Q: Which surface of the target does the binder cover? The target is an archaeal HTH arsR-type domain-containing protein, and the binder is a nanobody.

Target: MSNKRSKTTTDSGEETKVYHQRYLNAMNNPLRRKILRVLNNGKTSFEDLTIKTGLDKFALEWHLSILENGFCVEKESHNGKLFYRLTQEGKVVNFIK

Starting nanobody: QVQLVESGGGLVQAGGSLRLSCAASGRTDSIYAVGWFRQAPGKEREFVAAISRNVDFTYYADSVKGRFTISRDNAKNTVYLQMNSLKPEDTAVYYCAAELKDPSRNPREAFHYWGQGTQVTVSS

Structure prediction before any mutation:
């Protein structure tokens, strides 16, 4: 289970440093930014993400896991089907290249 | 360039343990992550585990969770796969692979550089 960020982002200096490292690692790859831009158009199933990004299954799973660890995406389930959606943190992609 | 060399494979009885190593050389500062894959005869290559180089993050295939542990020593540019509670179905050639900072012209795959592999054989 990935832990969502704590309820306060003003926790100890060490926790804040870990939070920022995870977020920066999530955002430092152009393929992950491409995934985020697809999700900016709406929540998207795993299968549709493979089509829209061109990534194979493992590459997509790997990148989504990093994005989730960095607080940029969240999983949703609808009728047993897995979807991903952008978080507030992930919407920063709209303001970077 | 990055070069990857696997070691630590061998023959072990079911229930036993092995530790694989993946030593990286060359432009190792270009590595984002290292992963382990395996391929049994007549089967497709499958993902086993991966670890980020710069953050404390790991990812495992469901079939190995709780039995395998991936770790790294960045000072030695080496990634390890500790394999416990081995089963005959874990028999395969194990490959390490690297994800690099610069995506390839064909970015469909996460990992573009591969070692030559090391054989793991688990007898019943």
């Amino acid at each position: 289970m990935s832990n969502k960020r704590s309820k306060t982002t003003t926790d100890s200096g060490e926790e804040t440093k870990v939070y920022h490292q995870r977020y920066l690692n999530a955002m430092n790859n152009p393929l992950r930014r491409k995934i985020l831009r697809v999700l900016n158009n709406g929540k998207t199933s795993f299968e549709d993400l493979t089509i829209k990004t061109g990534l194979d299954k493992f590459a997509l799973e790997w990148h989504l896991s990093i994005l989730e660890n960095g607080f940029c995406v969240e999983k949703e389930s609808h009728n047993g089907k897995l979807f991903y959606r952008l978080t507030q943190e992930g919407k920063v992609v709209n303001f970077i290249k | 360039q990055v070069q990857l060399v696997e070691s630590g494979g061998g023959l072990v009885q079911a229930g036993g343990s092995l530790r694989l190593s993946c030593a990286a050389s060359g432009r190792t500062d270009s590595i984002y992550a290292v992963g382990w894959f395996r391929q049994a005869p007549g089967k497709e290559r499958e993902f086993v585990a991966a670890i980020s180089r710069n953050v404390d993050f790991t990812y495992y295939a469901d079939s190995v969770k709780g039995r395998f542990t991936i770790s790294r020593d960045n000072a030695k540019n080496t990634v390890y796969l500790q394999m416990n509670s081995l089963k005959p179905e874990d028999t395969a050639v194990y490959y390490c692979a690297a994800e690099l900072k610069d995506p390839s012209r064909n970015p469909r795959e996460a990992f573009h550089y591969w070692g030559q592999g090391t054989q793991v054989t688990v007898s019943s």

A: It covers a mostly helical face, where the aromatic Phe58 and Trp62 lie near polar residues such as Asn25 and Ser65. Every structure and outcome here is computed, and no affinity is measured. Numbering runs sequentially along each chain, without an antibody scheme. Mutated residues belong to the binder, and the residues they touch belong to the target. Each design is built on and compared with the incumbent, the best so far.

Q: What happens with phenylalanine 57 to tyrosine, alanine 110 to isoleucine and phenylalanine 111 to isoleucine?

A: In CDR2, Phe57 lies against Trp62, Ser65, Ile66 and Asn69. In CDR3, Ala110 touches Phe58 and Ala59, and Phe111 touches Phe58 and Trp62. Predicted binding is weaker, and no reliable pose emerges. Branched side chains may fit poorly around Phe58.

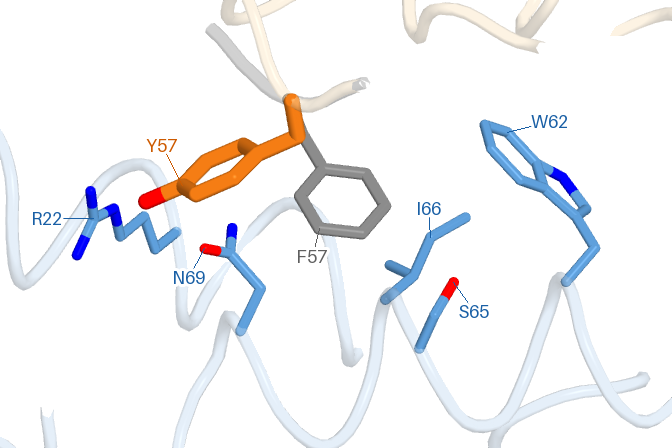
Phenylalanine 57 to tyrosine, overlaid on the incumbent's pose near Trp62 and Ser65, with the old side chain gray, the new orange and target residues blue. Dashes in these pictures mark polar contacts in a single prediction; the description keeps to bonds found in a majority of the models.

Q: And phenylalanine 57 to glutamine with glutamate 99 to glutamine?

A: Phe57 covers the patch around Ile66, while Glu99 in CDR3 rests on Trp62 and hydrogen-bonds to it. The pair is a predicted loss. The pose is uncertain, but an amide may be a poorer partner than a carboxylate for the indole NH.

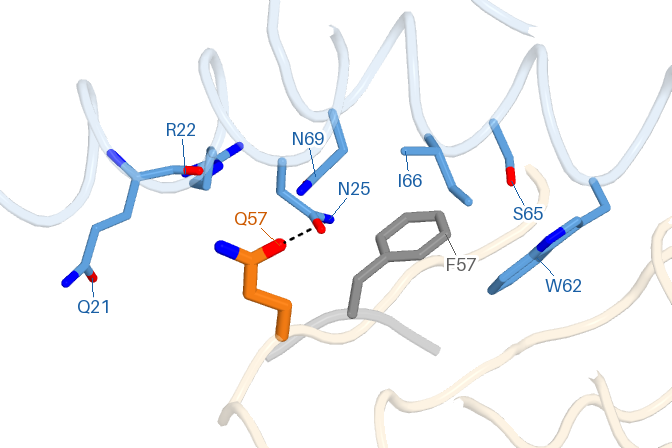
Phenylalanine 57 to glutamine, with Trp62, Ser65 and Ile66.

Q: How about phenylalanine 57 to leucine and arginine 108 to tyrosine?

A: Phe57 sits on Trp62 and its neighbors. Arg108 in CDR3 hydrogen-bonds to the backbone of Gly54 and pairs backbone to backbone with the target's Asp56. This design is less likely to bind, by the model, which cannot place it confidently. Tyrosine may lack arginine's reach toward Gly54.

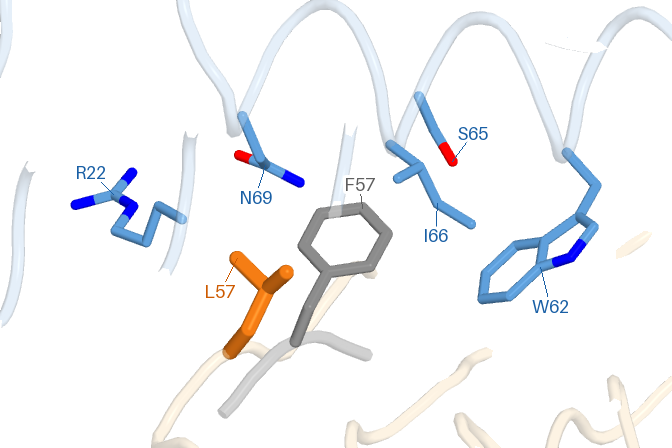
Phenylalanine 57 to leucine, with Trp62, Ile66 and Asn69.

Q: What of tyrosine 32 to phenylalanine and glutamate 109 to alanine?

A: Tyr32 in CDR1 touches Asn28 and Asn29 and hydrogen-bonds to the Asn28 backbone. Glu109 in CDR3 only grazes the target's Asp56 and Ala59. Together the mutations are predicted to be damaging, and without a dependable pose the cause stays open.

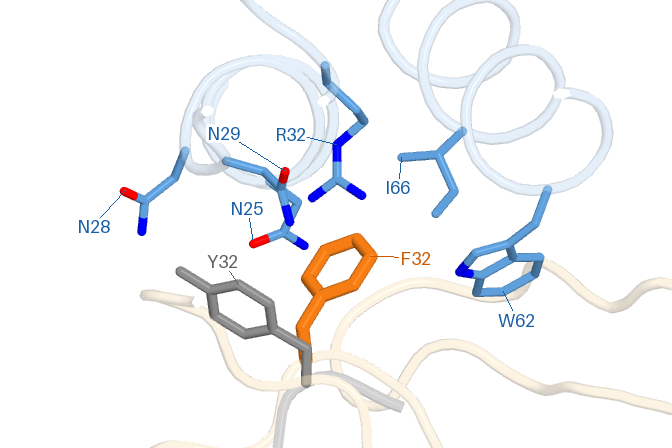
Tyrosine 32 to phenylalanine, with Asn25, Asn28 and Asn29.

Q: Serine 52 to tryptophan with proline 103 to glutamate?

A: Ser52 in CDR2 brushes Asn25 and Trp62, and Pro103 in CDR3 rests on Pro30. The model predicts a loss and settles on no pose. Tryptophan may be too large here, or the loop may miss proline's rigidity.

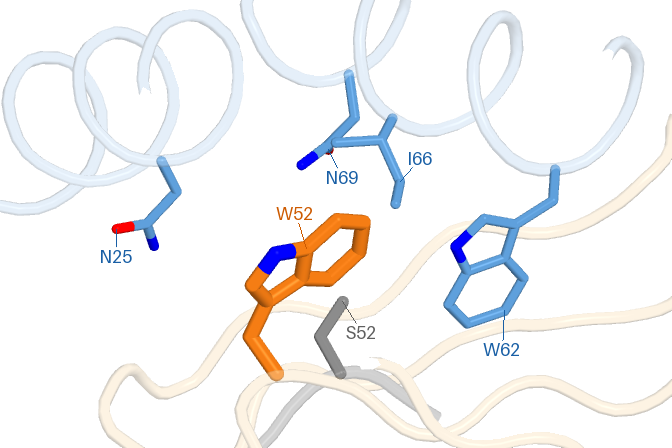
Serine 52 to tryptophan, with Asn25 and Trp62.

Q: What about valine 55 to serine, tyrosine 59 to asparagine and glutamate 99 to leucine?

A: In CDR2, Val55 meets Gln21 and Asn25, and Tyr59 meets Trp62 and Ser65. Glu99 hydrogen-bonds to Trp62. The trio is predicted to destabilize the complex. The new contacts are unresolved, though leucine's side chain cannot accept that hydrogen bond.

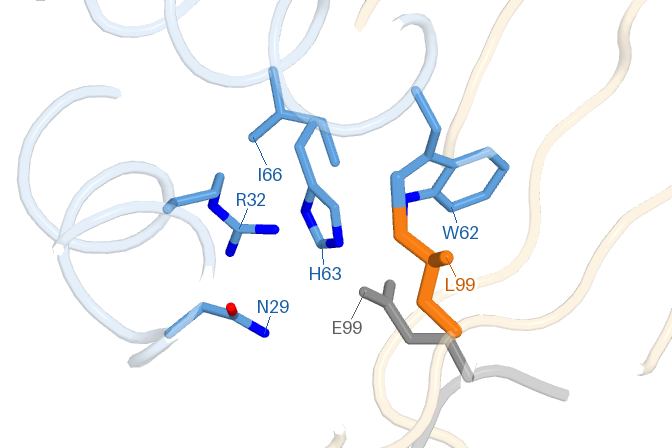
Glutamate 99 to leucine, with Asn29, Arg32 and Trp62.

Q: How do alanine 50 to tyrosine and alanine 110 to phenylalanine fare?

A: Ala50 in CDR2 sits against Trp62, and Ala110 against Phe58 and Ala59. Predicted binding weakens, with no trustworthy pose. Where a methyl group already reaches the target, a ring probably has little room.

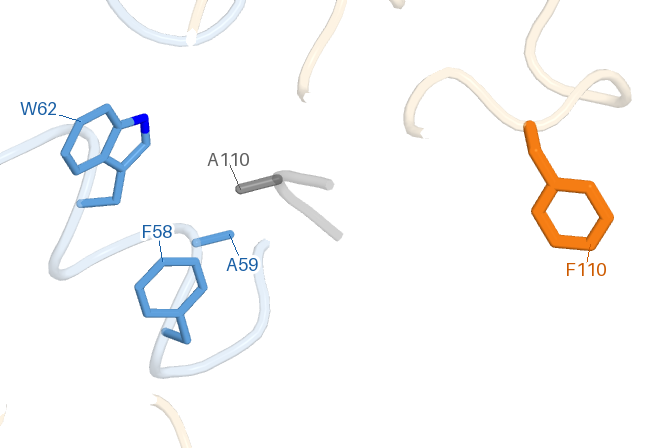
Alanine 110 to phenylalanine, overlaid on the incumbent's pose beside Phe58, Ala59 and Trp62.

Q: And tyrosine 59 to asparagine with arginine 108 to histidine?

A: Tyr59 leans on Trp62 and Ser65, while Arg108 bonds to the target's backbone at Gly54 and Asp56. The result is a predicted loss. The placement is doubtful, but both replacements are shorter and may fall short of those partners.

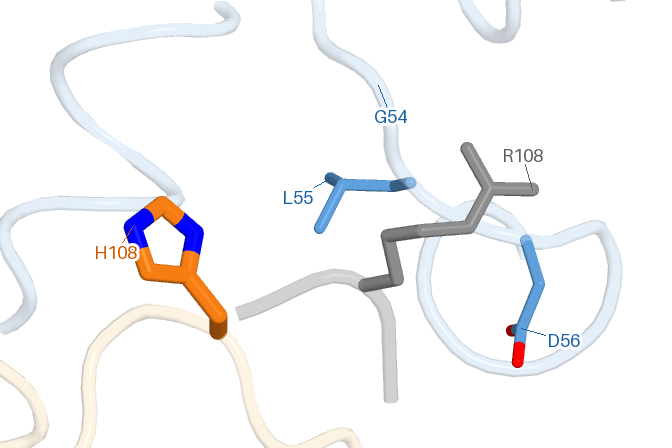
Arginine 108 to histidine, overlaid on the incumbent's pose near the target's Gly54, Leu55 and Asp56.

Q: What follows from tyrosine 59 to aspartate, arginine 108 to phenylalanine and phenylalanine 111 to glutamine?

A: Tyr59 and Phe111 both contact Trp62, Phe111 also meets Phe58, and Arg108 bonds to Gly54. By the model, binding is less likely, and no clear pose forms. Swapping two rings for polar groups plausibly leaves Trp62 poorly covered.

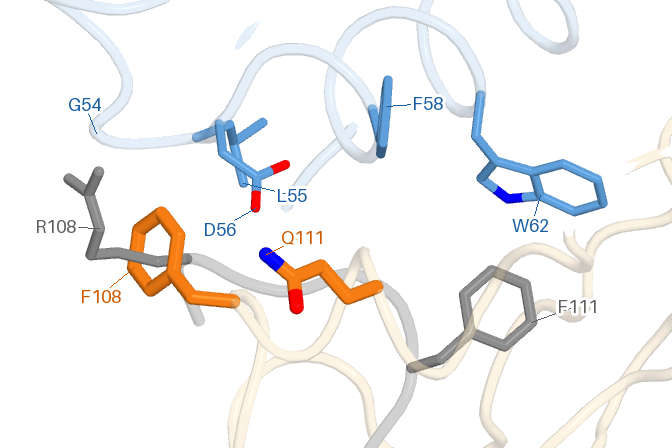
Arginine 108 to phenylalanine and phenylalanine 111 to glutamine, with Gly54, Phe58 and Trp62.

Q: Valine 55 to serine with phenylalanine 57 to threonine?

A: Val55 touches Gln21 and Asn25, and Phe57 spans Trp62 to Asn69. These mutations are predicted to be damaging, so the starting nanobody remains the incumbent. The pose is unreliable, although both remove nonpolar surface from CDR2.

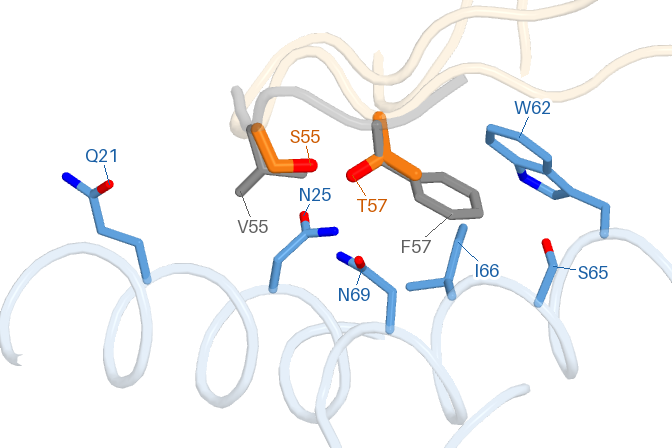
Phenylalanine 57 to threonine and valine 55 to serine, overlaid on the incumbent's pose near Gln21, Asn25 and Trp62.

Q: What about serine 52 to threonine, glutamate 109 to alanine and histidine 112 to aspartate?

A: Ser52 skims Asn25 and Trp62, Glu109 skims the target's Asp56 and Ala59, and His112 in CDR3 has no lasting contact. This is a large predicted gain, and all three carry forward. Thr52 now presses on Trp62, while Ala109 still only grazes the target and Asp112 stays clear. The binder's Tyr32 moves its hydrogen bond from Asn28 to Asn25. Threonine's extra methyl may help, but the credit cannot be divided.

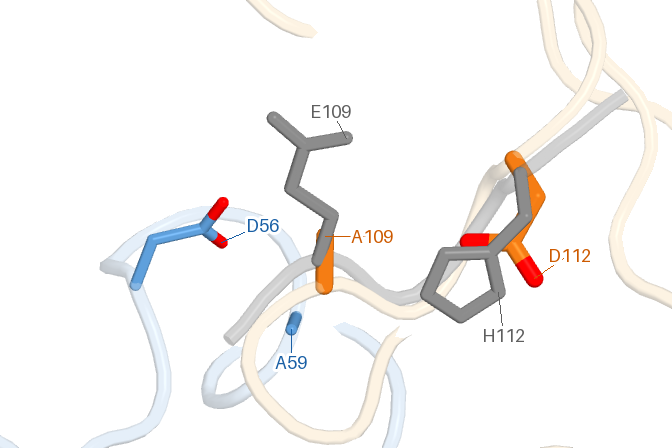
Glutamate 109 to alanine and histidine 112 to aspartate, with the target's Asp56 and Ala59.

Q: And phenylalanine 57 to serine, proline 103 to lysine and alanine 110 to aspartate?

A: Phe57 covers Trp62, Ser65, Ile66 and Asn69, Pro103 touches Pro30, and Ala110 touches Ala59. Predicted binding is far weaker. The pose shifts: Ser57 hydrogen-bonds to Arg22, Lys103 meets Asn29, and Asp110 stays on Ala59. The binder's Tyr32, Thr52 and Val55 all lose contacts, which the new ones apparently cannot repay.

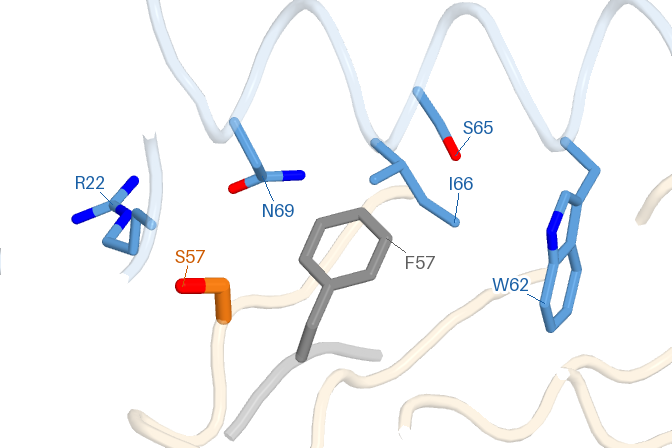
Phenylalanine 57 to serine, with Arg22, Trp62 and Ile66.

Q: How about tyrosine 59 to histidine and proline 103 to aspartate?

A: Tyr59 rests on Trp62 and Ser65, and Pro103 on Pro30. The pair is predicted to be tolerated, scarcely changing the outcome, and the incumbent stays. His59 keeps both contacts and adds a hydrogen bond to Glu61, while Asp103 leaves the target. The two effects may cancel.

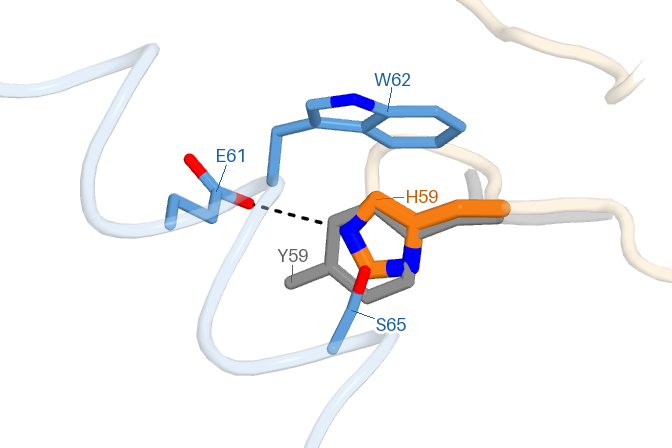
Tyrosine 59 to histidine, with Glu61, Trp62 and Ser65.

Q: What do alanine 50 to glycine and valine 55 to aspartate do?

A: Ala50 contacts Trp62, and Val55 contacts Asn25. The mutations are predicted to stabilize the complex, and both enter the incumbent. Asp55 hydrogen-bonds to Asn25, a natural partner for a carboxylate. Gly50 hardly reaches Trp62, perhaps making room for the framework: the binder's Phe47 gains Glu61 and Trp62, and its Arg45 gains Phe58. Its Thr52 and Tyr59 lose Trp62, and Tyr32 loses its bond to Asn25.

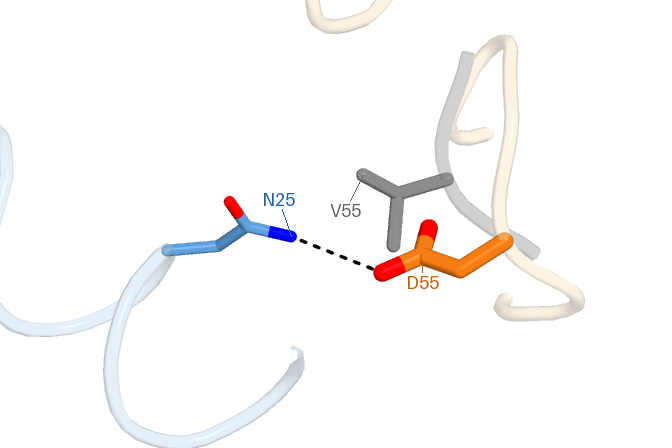
Valine 55 to aspartate, with Asn25.

Q: And aspartate 29 to serine, tyrosine 32 to phenylalanine and glycine 50 to alanine?

A: Asp29 in CDR1 has no persistent contact, Tyr32 lies on Asn25 and Ile66, and Gly50 grazes Trp62. The model predicts a loss. Ser29 stays clear and Phe32 keeps the same partners, but Ala50 presses on Trp62 again and those new framework contacts vanish. That suggests the methyl obstructs the fit, though it is not tested alone.

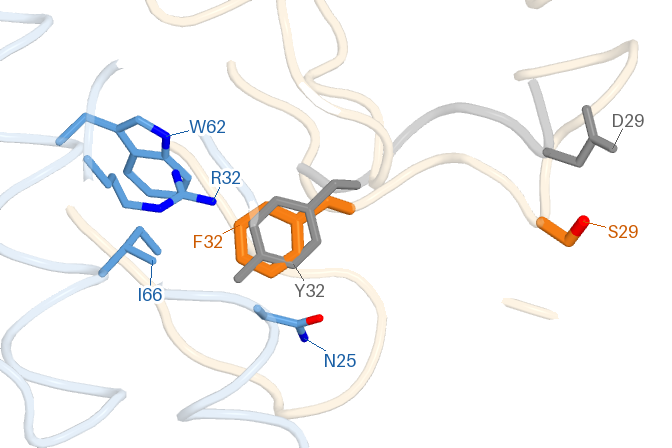
Tyrosine 32 to phenylalanine and aspartate 29 to serine, with Asn25, Trp62 and Ile66.

Q: What of aspartate 55 to tyrosine, phenylalanine 57 to leucine and phenylalanine 111 to leucine?

A: Asp55 bonds to Asn25, Phe57 covers the Ile66 patch, and Phe111 touches Trp62. This design is much less likely to bind, by the model. In a shifted pose, Tyr55 meets Gln21, Leu57 meets Gln21, Arg22 and Asn25, and Leu111 keeps Trp62. The Asn25 bond goes, and the binder's Phe37 and Phe47 leave Phe58, either of which may be costly.

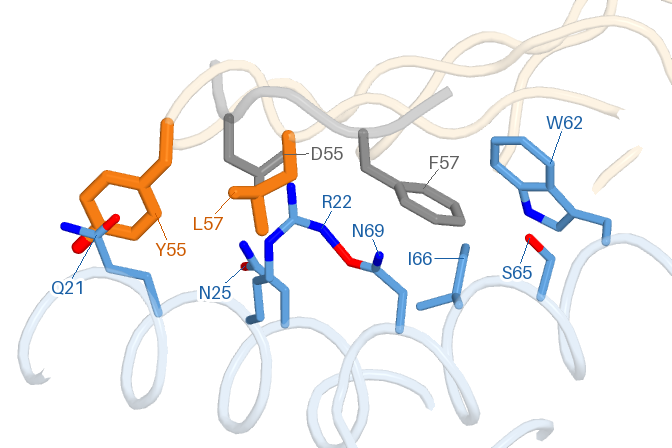
Phenylalanine 57 to leucine and aspartate 55 to tyrosine, with Gln21, Arg22 and Asn25.

Q: Aspartate 56 to phenylalanine with serine 104 to alanine?

A: The binder's Asp56 in CDR2 brushes Arg22, and Ser104 in CDR3 brushes Pro30. The predicted loss is large. Neither new residue holds a contact, yet the pose moves, taking the binder's Phe47 off Phe58 and its Phe57 off Trp62. Lost attraction to Arg22 may contribute, but such light contacts do not explain the size.

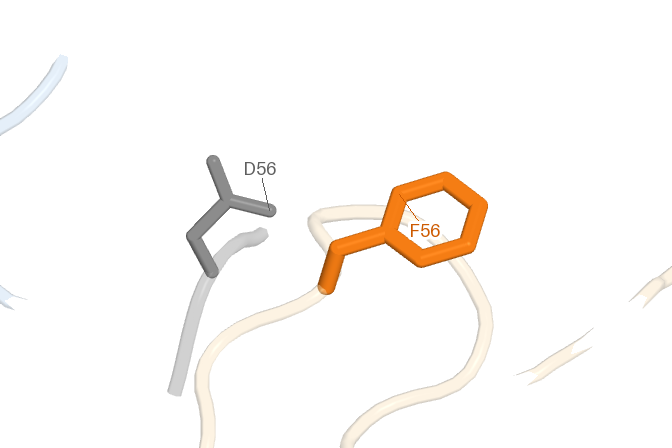
Aspartate 56 to phenylalanine, with no target residue near enough to draw.

Q: How about tyrosine 32 to phenylalanine with phenylalanine 57 to isoleucine?

A: Tyr32 touches Asn25 and Ile66, and Phe57 touches Trp62, Ser65, Ile66 and Asn69. Predicted binding is stronger, making this the incumbent. The pose shifts, placing Phe32 on Asn25 and Asn28, and Ile57 on Gln21 and Arg22. The binder's Phe37 gains Trp62, while its Phe47 leaves Phe58, meets Ser65 and hydrogen-bonds through its backbone to Glu61. Phe32 also appears in two predicted losses, so the benefit probably depends on its companions and this new seating.

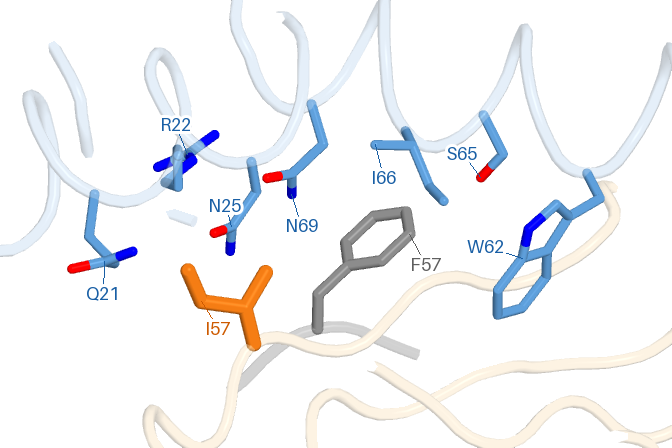
Phenylalanine 57 to isoleucine, with Gln21, Arg22 and Trp62.

Q: And isoleucine 57 to leucine with phenylalanine 111 to glutamate?

A: Ile57 lies on Gln21 and Arg22, and Phe111 on Phe58 and Trp62. The pair is predicted to be severely damaging. Leu57 keeps only Gln21, Glu111 merely skims Ala59 and Trp62, and the binder's Asp55 loses Gln21. A charge is probably a poor substitute for a ring against two aromatics, though leucine may share the blame.

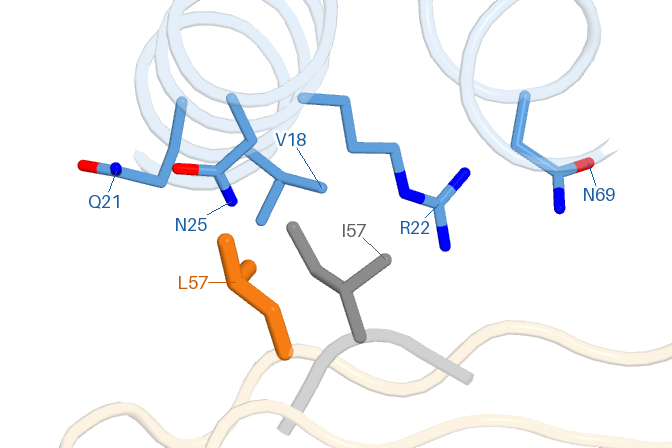
Isoleucine 57 to leucine, with Gln21, Arg22 and Asn25.

Q: Which design is best overall?

A: The incumbent carrying Phe32, Gly50, Thr52, Asp55, Ile57, Ala109 and Asp112. It is a large predicted gain over the start, with a confidently modelled interface.

Final nanobody: QVQLVESGGGLVQAGGSLRLSCAASGRTDSIFAVGWFRQAPGKEREFVAGITRNDDITYYADSVKGRFTISRDNAKNTVYLQMNSLKPEDTAVYYCAAELKDPSRNPRAAFDYWGQGTQVTVSS

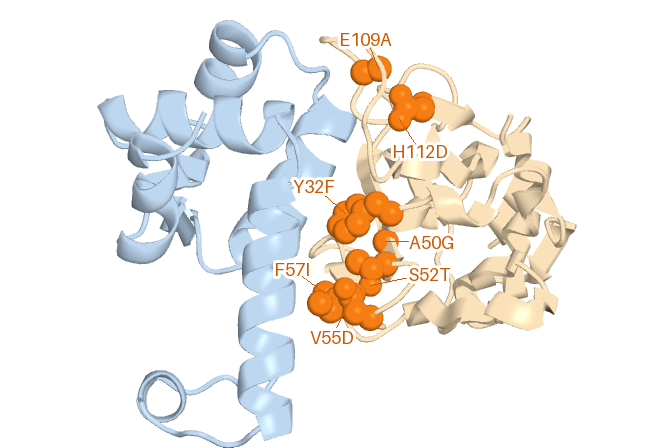
The final complex, with the target pale blue, the binder pale orange and side chains that differ from the start as orange spheres.

Q: What does this target want from a binder?

A: The predictions favor aromatic cover for the target's Phe58 and Trp62. The binder's Phe37 and Phe111 touch both, helped by Phe47 on Trp62 and by Arg45 and Trp114 on Phe58. Small residues at binder positions 33, 50 and 110 appear to allow that close approach.

Around this core they favor carboxylates facing polar partners. The binder's Asp55 hydrogen-bonds to Gln21 and Asn25, and its Asp62 forms a salt bridge with Lys75. Its Glu99 bonds to Asn29 and Trp62 and pairs with Arg32. At the edges, the binder's Phe32 lies on Asn25 and Asn28, Ile57 on Gln21 and Arg22, and Tyr59 on Ser65, Ile66 and Asn69.

The predictions argue against bulk at binder positions 50, 52 and 110, small polar residues at 57, and replacing Asp56, Glu99, Arg108 or Phe111. Because the mutations always come in groups, each of these preferences remains an inference.